# Designing an antibody Fv against a heavy-metal-associated domain

The target is a heavy-metal-associated domain-containing protein from Pseudomonadota: MKTPQANIVVDVRQALSPQTGVELVNELVRELGVSRAWISPRTSRLVLVDFDPRQTDTQHILHTVTARGFDACLVGM

The starting Fv, numbered sequentially along its heavy (H:) and light (L:) chains: VH: DVQLVESGGGLVQPGGSLRLSCTVSGISISDNAMTWVRQAPGKGLEYIGYINLNGSPSYADSVKGRFTISKDTSKNTVYLQMNSLRAEDTAVYYCARNNREVYANDLWGQGTLVTVSS VL: DIQMTQSPSTLSASVGDRVTITCQSSQNLDDLGLLSWYQQKPGKAPKLLIYWADRLQSGVPSRFSGSGSGTEFTLTISSLQPDDFATYYCAGDLLNKPLTFGQGTKLEIK

Structure prediction before any mutation:
């Protein structure tokens, strides 16, 4: 089954430690509609997410990040 | 001790179908993303597709519409269903674990040979 | 899709030499991408050497190193050993793009 794919970048104000980065990525990739997520190795601040916009949206993805207590925003929004 | 074992390869005629299996031990496919990569004889590596923790697959353009990746978490097994096979699909097919800490394929199976020939 | 172009296609060198293999990406990988290096010996599966452009995988000898950023990346073997005779692949990954391997560099011992 083919679905539309979109991407988003979430900027986490505090750089993520390896441990917290893995935990956050694991939570994101378990969500319906999220196909991939990783933390930018260059910055440890950018959370990169590929998702199906018919199953989820940028605000739901941002909420997953902020619900864990991170100060974060969507890049380019 | 982690092992990935591909199986199901063999000889198949053009237009045929084949299902490959990647049986995993030592880690759970519920917690790990899994990748299929193929290599035609004497050629380089070619990405085929990926299945994430939530079961969502993605595919290279070369195989979209013909190949399907799925998994059975109760058997800790990932599948590659290949339909409408062509001679250019002849290759060794590898499964690999994409490590979620480093985002790279750090564990590989031995591969299984698929030959598409009349 | 990302295009990953390796050079050289074949490299001949002697035991003890320093060798460098280059990988060029059609797109910048700095903020939104990932770069890794794999070694493959005949008849065997690939083995991860380097991830995140410059991080050494556990169990890989320290004579291997990676460097680079943006669109240009290198794999260096500081003192070539007989065990290093193999084909080397870079692989690039980027948001909304499939993982792409370079065409490979065959390292032959003179």
């Amino acid at each position: 089954m083919k679905t539309p794919q979109a991407n988003i970048v979430v900027d986490v104000r505090q750089a993520l430690s390896p441990q917290t980065g893995v935990e956050l990525v694991n939570e994101l990739v378990r969500e319906l509609g999220v196909s991939r997520a990783w933390i930018s190795p260059r910055t440890s601040r950018l959370v990169l997410v590929d998702f199906d916009p018919r199953q989820t949206d940028t605000q739901h993805i941002l909420h997953t990040v902020t619900a864990r207590g991170f100060d974060a925003c969507l890049v380019g929004m | 001790d982690v092992q990935l074992v591909e199986s199901g390869g063999g000889l198949v005629q053009p237009g045929g179908s084949l299902r490959l299996s990647c049986t995993v031990s030592g880690i759970s496919i519920s917690d790990n993303a899994m990748t299929w990569v193929r290599q035609a004889p004497g050629k380089g590596l070619e990405y085929i597709g990926y299945i994430n923790l939530n079961g969502s697959p993605s595919y290279a353009d070369s195989v979209k519409g013909r190949f399907t990746i799925s998994k059975d978490t109760s058997k800790n097994t990932v599948y590659l269903q290949m339909n409408s096979l062509r001679a250019e699909d002849t290759a060794v097919y590898y499964c690999a674990r994409n490590n979620r800490e480093v985002y790279a394929n750090d564990l590989w199976g031995q591969g299984t040979l698929v030959t598409v020939s009349s | 899709d990302i295009q990953m172009t390796q050079s050289p296609s074949t490299l001949s060198a002697s035991v003890g030499d320093r060798v460098t293999i280059t990988c060029q990406s059609s797109q910048n990988l700095d903020d939104l991408g990932l770069l890794s290096w794999y070694q493959q010996k005949p008849g065997k599966a690939p083995k991860l050497l380097i991830y995140w452009a410059d991080r050494l995988q556990s169990g890989v000898p320290s004579r291997f190193s990676g460097s680079g950023s943006g669109t240009e990346f290198t794999l260096t073997i500081s003192s070539l050993q007989p065990d290093d005779f193999a084909t080397y692949y870079c692989a690039g990954d980027l948001l909304n793009k499939p993982l792409t391997f370079g065409q490979g560099t065959k390292l032959e011992i003179k």

All structures and binding outcomes here are computed predictions, and none comes from an experiment.

## H:Asp31→Ser/H:Tyr103→Val

What do smaller side chains do in CDR-H1 and CDR-H3?

Prediction: Predicted affinity decreases sharply. In the baseline, H:Asp31 forms a salt bridge with target Arg30, while H:Tyr103 rests against target Trp38 and hydrogen-bonds to the Ile39 backbone. The variant cannot be placed reliably, plausibly because it gives up both a charge and a ring.

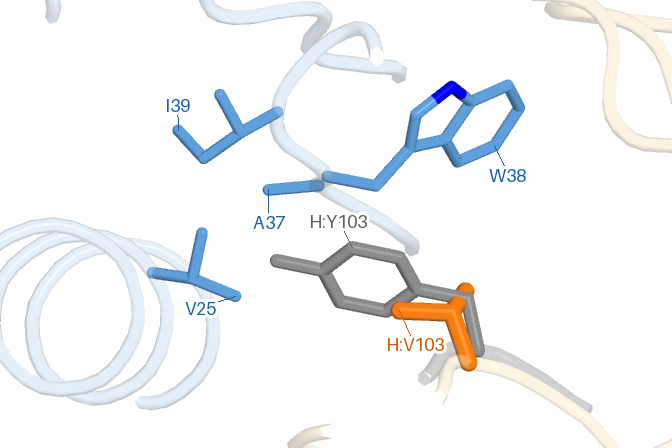
H:Tyr103→Val overlaid on the baseline pose near Trp38 and Ile39, with the old side chain gray, the new one orange and target residues blue. Each close-up shows one of several predicted models, with close polar atoms joined by dashes; the text goes by what most predictions agree on, which may be fewer bonds.

## H:Leu53→Met/L:Leu95→Phe

How do other hydrophobic residues compare with these two leucines?

Prediction: Predicted affinity decreases. H:Leu53 lies against Val29 and Arg30 on the target's helix, and L:Leu95 against Asn7, Leu48 and Val49 on its strands. The new pose is uncertain, but shape may matter as much as hydrophobicity.

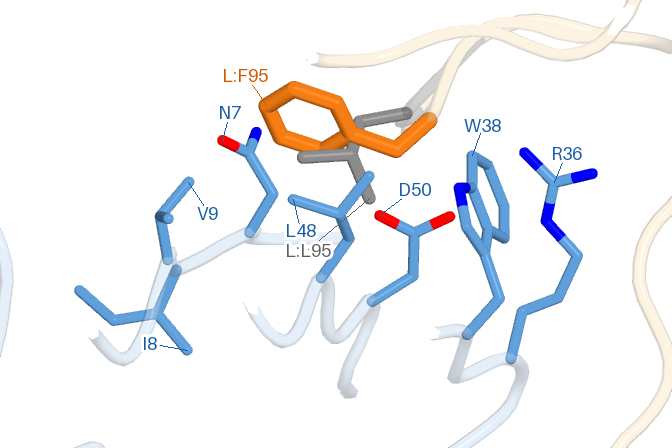
L:Leu95→Phe near target Asn7, Trp38 and Leu48.

## H:Tyr50→Phe/L:Asn96→Ser

What follows from trimming CDR-H2 and CDR-L3 side chains?

Prediction: The decrease in predicted affinity is large. H:Tyr50 leans on target Arg36, and L:Asn96 bonds through its backbone to target Asp50. Both contacts could in principle survive, so they do not explain why no dependable pose emerges.

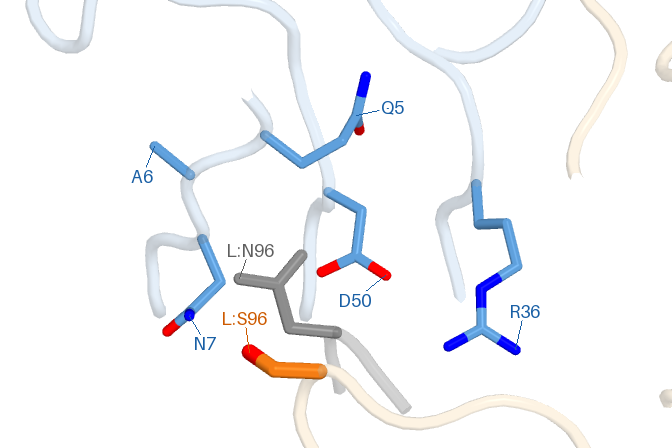
L:Asn96→Ser overlaid on the baseline pose near target Asn7 and Asp50.

## H:Asn54→Gly/H:Ser56→Ala

How does CDR-H2 respond to shedding two polar side chains?

Prediction: Predicted affinity increases, making this variant the baseline. H:Asn54 hydrogen-bonds to the target backbone at Val29, Glu31 and Val34, whereas glycine only grazes Val29. H:Ala56, like the serine, makes little contact.

Nearby, H:Asn52 gains a bond to the target's Val29 backbone, and H:Arg100 no longer sits close to the like-charged target Arg30. The trimmed loop may settle more comfortably against the helix.

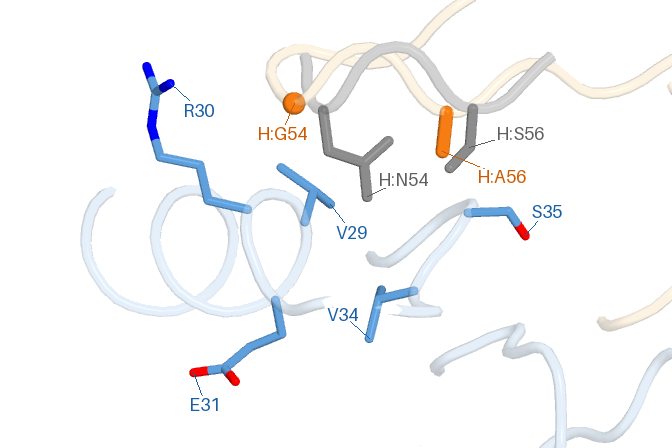
H:Asn54→Gly/H:Ser56→Ala beside target Val29, Val34 and Ser35.

## H:Gly54→Asn/L:Leu32→Val

What if asparagine returns while a CDR-L1 leucine shortens?

Prediction: Predicted affinity decreases steeply. H:Gly54 brushes target Val29, and L:Leu32 meets target Leu48. No trustworthy pose remains. Since the starting design accommodates H:Asn54, valine's shorter reach is a reasonable suspect, though it is not tested alone.

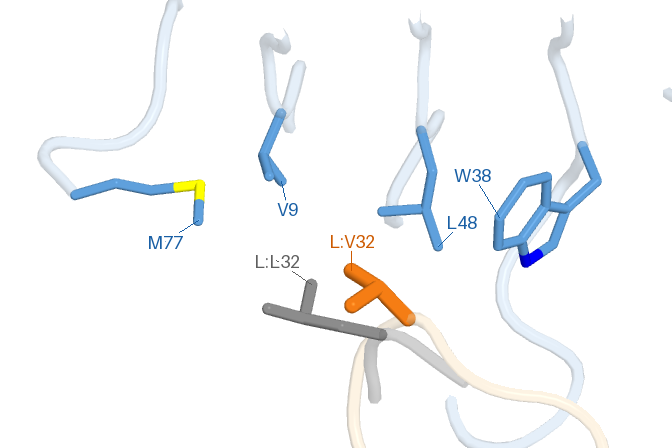
L:Leu32→Val overlaid on the baseline pose near target Val9 and Leu48.

## H:Gly54→Tyr/L:Asp31→Gln

How do a CDR-H2 ring and a neutral CDR-L1 amide fare?

Prediction: This pair greatly decreases predicted affinity and leaves the pose unresolved. Tyrosine may crowd target Val29, which glycine just skims. L:Asp31 bonds to target Ser40 through its backbone, and glutamine might disturb that loop's shape.

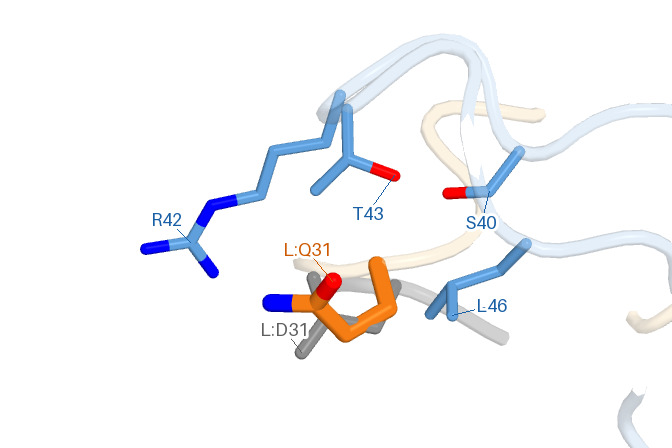
L:Asp31→Gln overlaid on the baseline pose near target Ser40, Arg42 and Thr43.

## H:Glu101→Ala/H:Tyr103→Arg

What happens when CDR-H3 becomes more positive?

Prediction: Predicted affinity decreases substantially, with no convincing pose. Alanine offers less surface than H:Glu101 to target Val22, and arginine replaces the ring against target Trp38. The added positive charge may also suit this arginine-rich surface poorly.

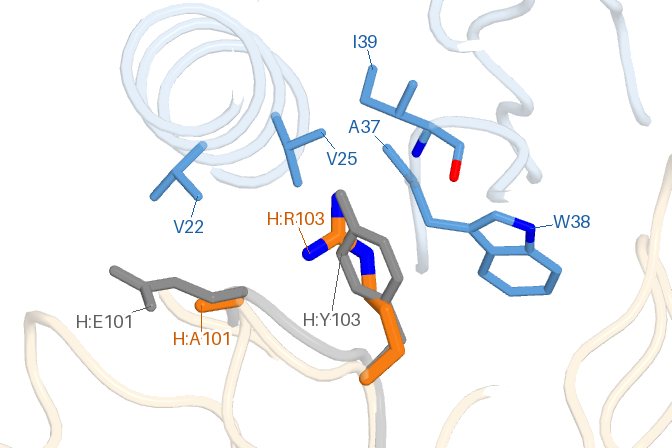
H:Glu101→Ala/H:Tyr103→Arg near target Val22, Trp38 and Ile39.

## H:Tyr50→Gln/L:Leu34→Ala

What is the effect of less bulk in CDR-H2 and CDR-L1?

Prediction: A large decrease in predicted affinity follows. In this baseline, H:Tyr50 contacts target Arg36 and hydrogen-bonds to the Ser35 backbone, while L:Leu34 covers target Trp38 and Pro41. The variant's placement is unclear, but both swaps probably sacrifice packing.

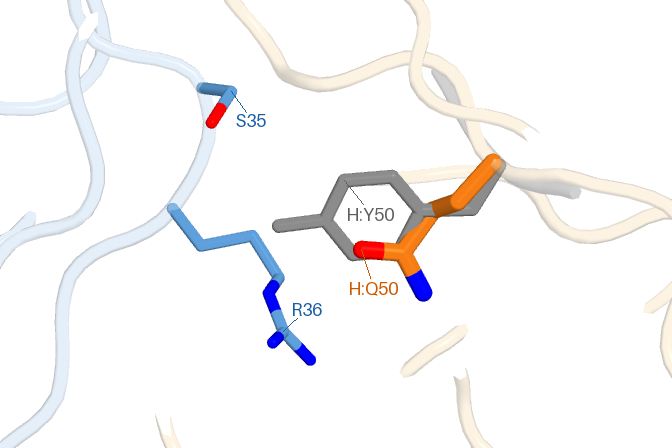
H:Tyr50→Gln beside target Ser35 and Arg36.

## H:Arg100→Tyr/L:Asn96→Gly

How do tyrosine in CDR-H3 and glycine in CDR-L3 compare?

Prediction: Predicted affinity increases, and both swaps join the baseline. H:Tyr100 settles against target Val22 and Asn26, which the arginine hardly reaches. An uncharged ring plausibly suits this partly hydrophobic helix surface.

L:Gly96 gives up asparagine's contact with target Asn7 but keeps the backbone bond to Asp50. Meanwhile, H:Tyr103 shifts its hydrogen bond from target Ile39 to Arg36. Neither swap can take sole credit.

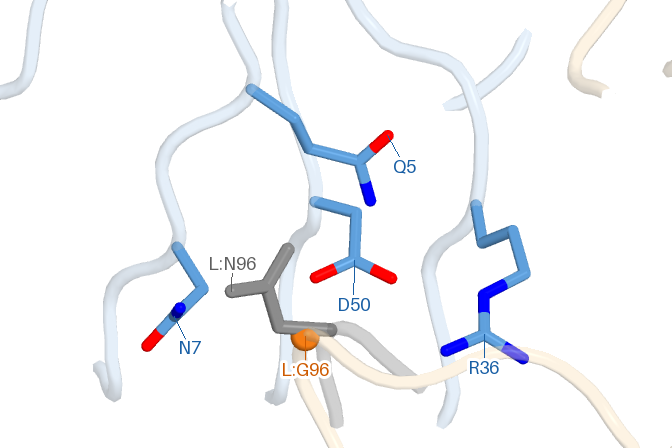
L:Asn96→Gly near target Asn7 and Asp50.

## H:Asn52→His/L:Trp52→Met

What does adding a ring to CDR-H2 and removing one from CDR-L2 do?

Prediction: Predicted affinity decreases heavily, and the pose is in doubt. H:Asn52 hydrogen-bonds to the target backbone at Val29, Val34 and Ser35, a geometry histidine may not match. Methionine also lacks the flat face that L:Trp52 presents to target Pro41.

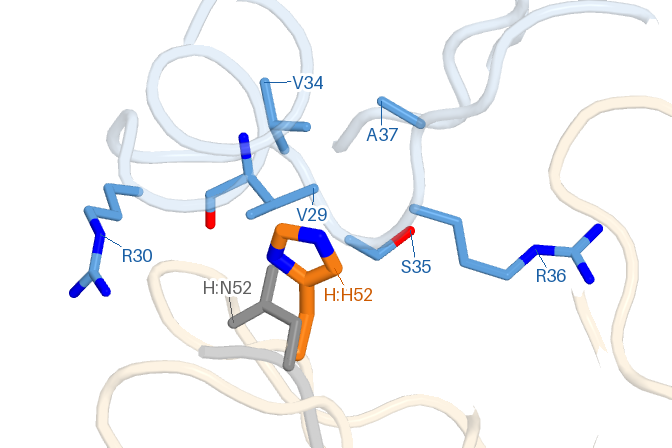
H:Asn52→His overlaid on the baseline pose near target Val29, Val34 and Ser35.

## H:Tyr100→Val/L:Gly96→Trp

What if CDR-H3 loses bulk while CDR-L3 gains it?

Prediction: The variant shows a steep decrease in predicted affinity and has no credible pose. Valine probably covers less of target Val22 and Asn26 than tyrosine does. Tryptophan may crowd the spot where L:Gly96 bonds to target Asp50.

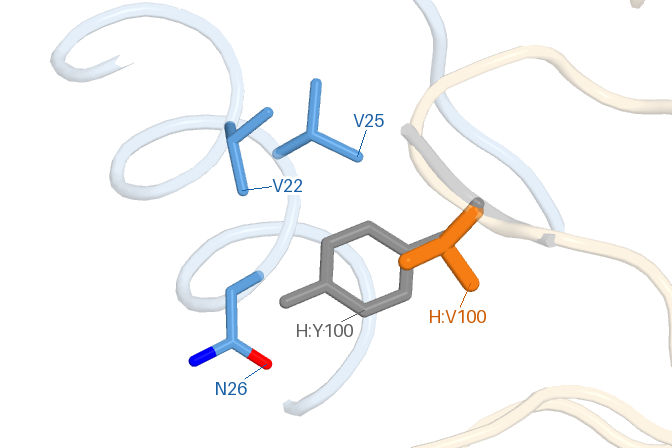
H:Tyr100→Val overlaid on the baseline pose near target Val22 and Asn26.

## H:Asn52→Arg/H:Tyr100→Asn

How do these polar swaps in CDR-H2 and CDR-H3 perform?

Prediction: Predicted affinity decreases. H:Arg52 lies against target Val29 but loses asparagine's bonds to the target backbone. H:Asn100 trades the ring's packing for a hydrogen bond to target Asn26. Bonds from H:Ser30 to target Arg30 and from H:Tyr103 to target Arg36 also vanish, so the losses apparently outweigh the new contacts.

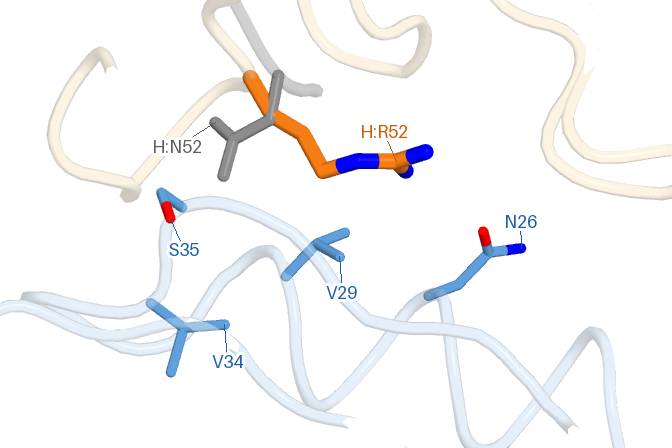
H:Asn52→Arg near target Val29, Val34 and Ser35.

## H:Val102→Thr/L:Leu32→Phe

What comes of a hydroxyl in CDR-H3 and a ring in CDR-L1?

Prediction: Predicted affinity increases, so the baseline takes both swaps. Where leucine meets only target Leu48, L:Phe32 spans Val9, Leu46 and Leu48, a hydrophobic patch on the strands. H:Tyr103 also switches back from target Arg36 to the Ile39 backbone.

Neither valine nor threonine at H:102 touches the target consistently. Broader packing is the likelier explanation, although threonine could help indirectly.

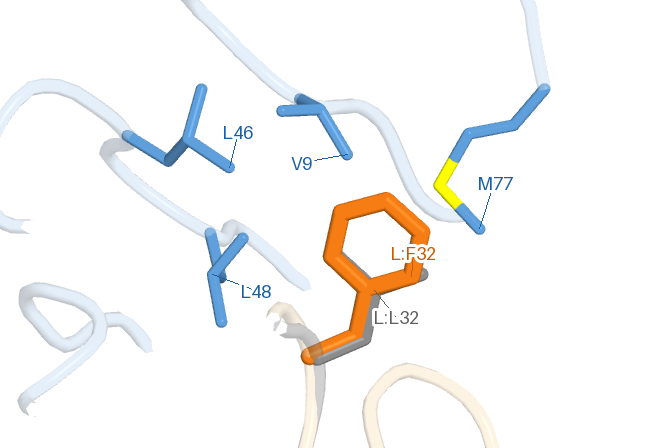
L:Leu32→Phe beside target Val9, Leu46 and Leu48.

## H:Asp31→Asn/L:Leu95→Pro

How do a neutral CDR-H1 amide and a CDR-L3 proline fare?

Prediction: Predicted affinity decreases greatly. The salt bridge to target Arg30 becomes a hydrogen bond, and proline retains target Asn7, Trp38 and Leu48 but loses Val49.

CDR-L1 changes too: L:Phe32 gains a backbone bond to target Trp38, while L:Asp30 loses its packing against Arg42 and L:Asp31 its bond to Thr43. Proline's rigidity may shift how the light chain sits.

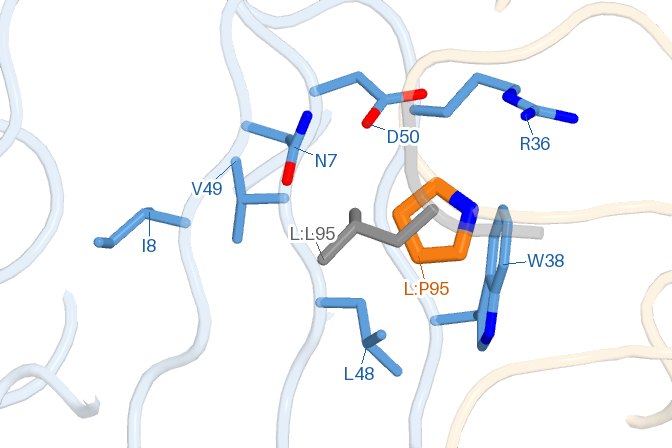
L:Leu95→Pro near target Asn7, Trp38, Leu48 and Val49.

## H:Tyr50→Leu/H:Tyr103→Phe

What happens when two heavy-chain tyrosines become purely hydrophobic?

Prediction: There is a decrease in predicted affinity. H:Leu50 only skims target Ser35 and Arg36, losing tyrosine's firmer contact with the arginine. H:Phe103 still meets target Trp38 but has no hydroxyl to bond to the Ile39 backbone. Either loss could contribute.

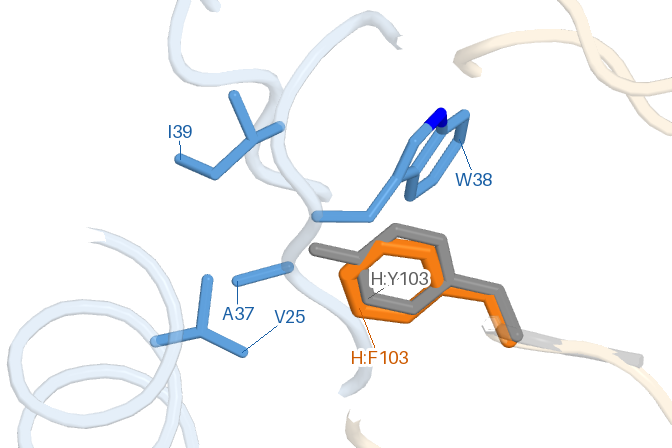
H:Tyr103→Phe beside target Trp38 and Ile39.

## L:Asp30→Glu/L:Gly96→Ala

What does one extra carbon do in each of CDR-L1 and CDR-L3?

Prediction: Predicted affinity decreases sharply. L:Glu30 preserves the salt bridge to target Arg42, and L:Ala96 keeps the Asp50 bond while adding contact with Asn7. However, L:Asp31 loses target Thr43 and L:Phe32 loses Leu46. CDR-L1 may be displaced, but the contacts do not fully explain so large a change.

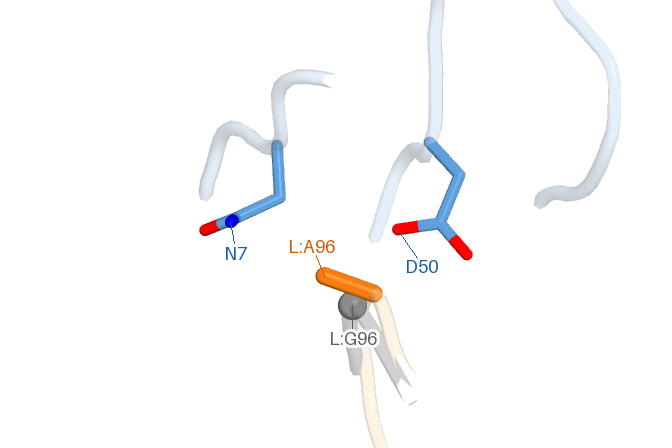
L:Gly96→Ala near target Asn7 and Asp50.

## H:Asp31→Asn/L:Trp52→Tyr

How does the CDR-H1 amide behave alongside a smaller CDR-L2 ring?

Prediction: This combination decreases predicted affinity. L:Tyr52 rests on target Pro41 as tryptophan does, while H:Asn31 again replaces the Arg30 salt bridge with a hydrogen bond. The lost charge is a likely cost. The decrease is milder than with L:Pro95, suggesting that the proline is less well tolerated than this tyrosine.

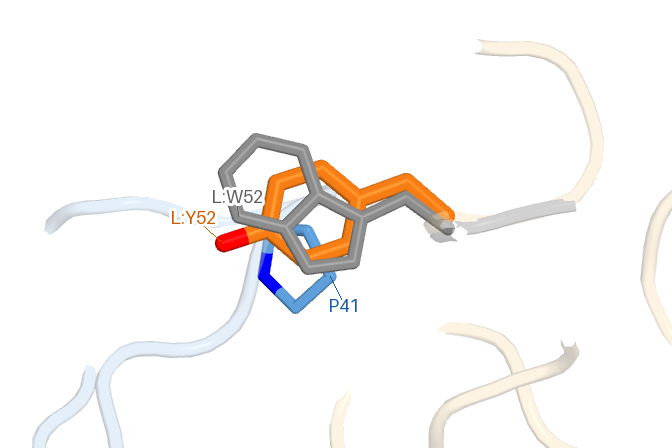
L:Trp52→Tyr beside target Pro41.

## H:Asn52→Asp/H:Ala56→Gln

What do an acid and a longer amide do in CDR-H2?

Prediction: The decrease in predicted affinity is large, and no pose is well supported. Unlike H:Asn52, a charged aspartate side chain cannot donate hydrogen bonds to the target's backbone carbonyls. Glutamine may also crowd target Val34 and Ser35, which H:Ala56 lightly touches.

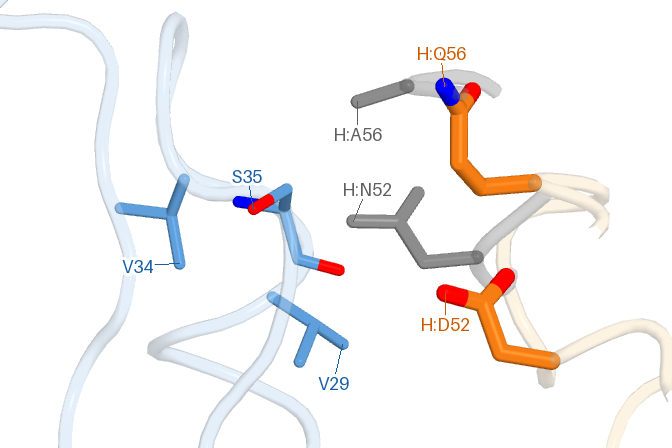
H:Asn52→Asp/H:Ala56→Gln near target Val29, Val34 and Ser35.

## The resulting design

The best design carries H:Asn54→Gly/H:Ser56→Ala/H:Arg100→Tyr/H:Val102→Thr/L:Leu32→Phe/L:Asn96→Gly. Its predicted affinity is far higher than the starting design's, and its interface is modelled with confidence.

Its sequence is: VH: DVQLVESGGGLVQPGGSLRLSCTVSGISISDNAMTWVRQAPGKGLEYIGYINLGGAPSYADSVKGRFTISKDTSKNTVYLQMNSLRAEDTAVYYCARNNYETYANDLWGQGTLVTVSS VL: DIQMTQSPSTLSASVGDRVTITCQSSQNLDDFGLLSWYQQKPGKAPKLLIYWADRLQSGVPSRFSGSGSGTEFTLTISSLQPDDFATYYCAGDLLGKPLTFGQGTKLEIK

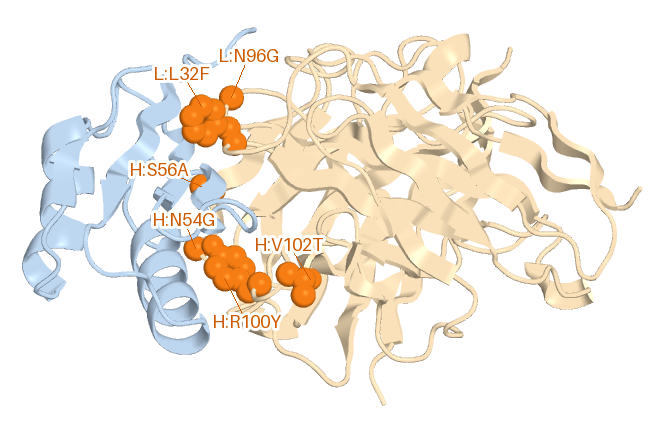
The final complex, with the target pale blue, the binder pale orange and side chains that differ from the start as orange spheres.

## What this target wants from a binder

Every variant pairs two swaps, so preferences at single positions are inferences.

The predictions favor acids opposite the target's arginines: H:Asp31 at Arg30, L:Asp30 at Arg42 and L:Asp93 at Arg36. They also favor well-fitted hydrophobic cover, with L:Phe32 over Val9, Leu46 and Leu48, L:Leu95 beside it, and H:Leu53 on Val29. H:Tyr103 and L:Leu34 meet target Trp38, L:Trp52 meets Pro41, and H:Tyr50 meets Arg36. H:Tyr100 is also favored, although its helix packing is not among the final model's main contacts.

Exposed target backbone appears to want precise hydrogen-bond partners: the H:Asn52 amide at Val29, Val34 and Ser35, and the H:Tyr103 hydroxyl at Ile39. CDR-L3 uses its own backbone to hold target Arg36 and Asp50. The preferred combinations have glycine at H:54 and L:96, and alanine at H:56.

The predictions argue against neutralizing H:Asp31, replacing H:Asn52 or the tyrosines at H:50 and H:103, shrinking the hydrophobic contacts, or adding bulk at the two glycines. Even conservative swaps deserve caution, since they can keep their own contacts while other residues lose theirs.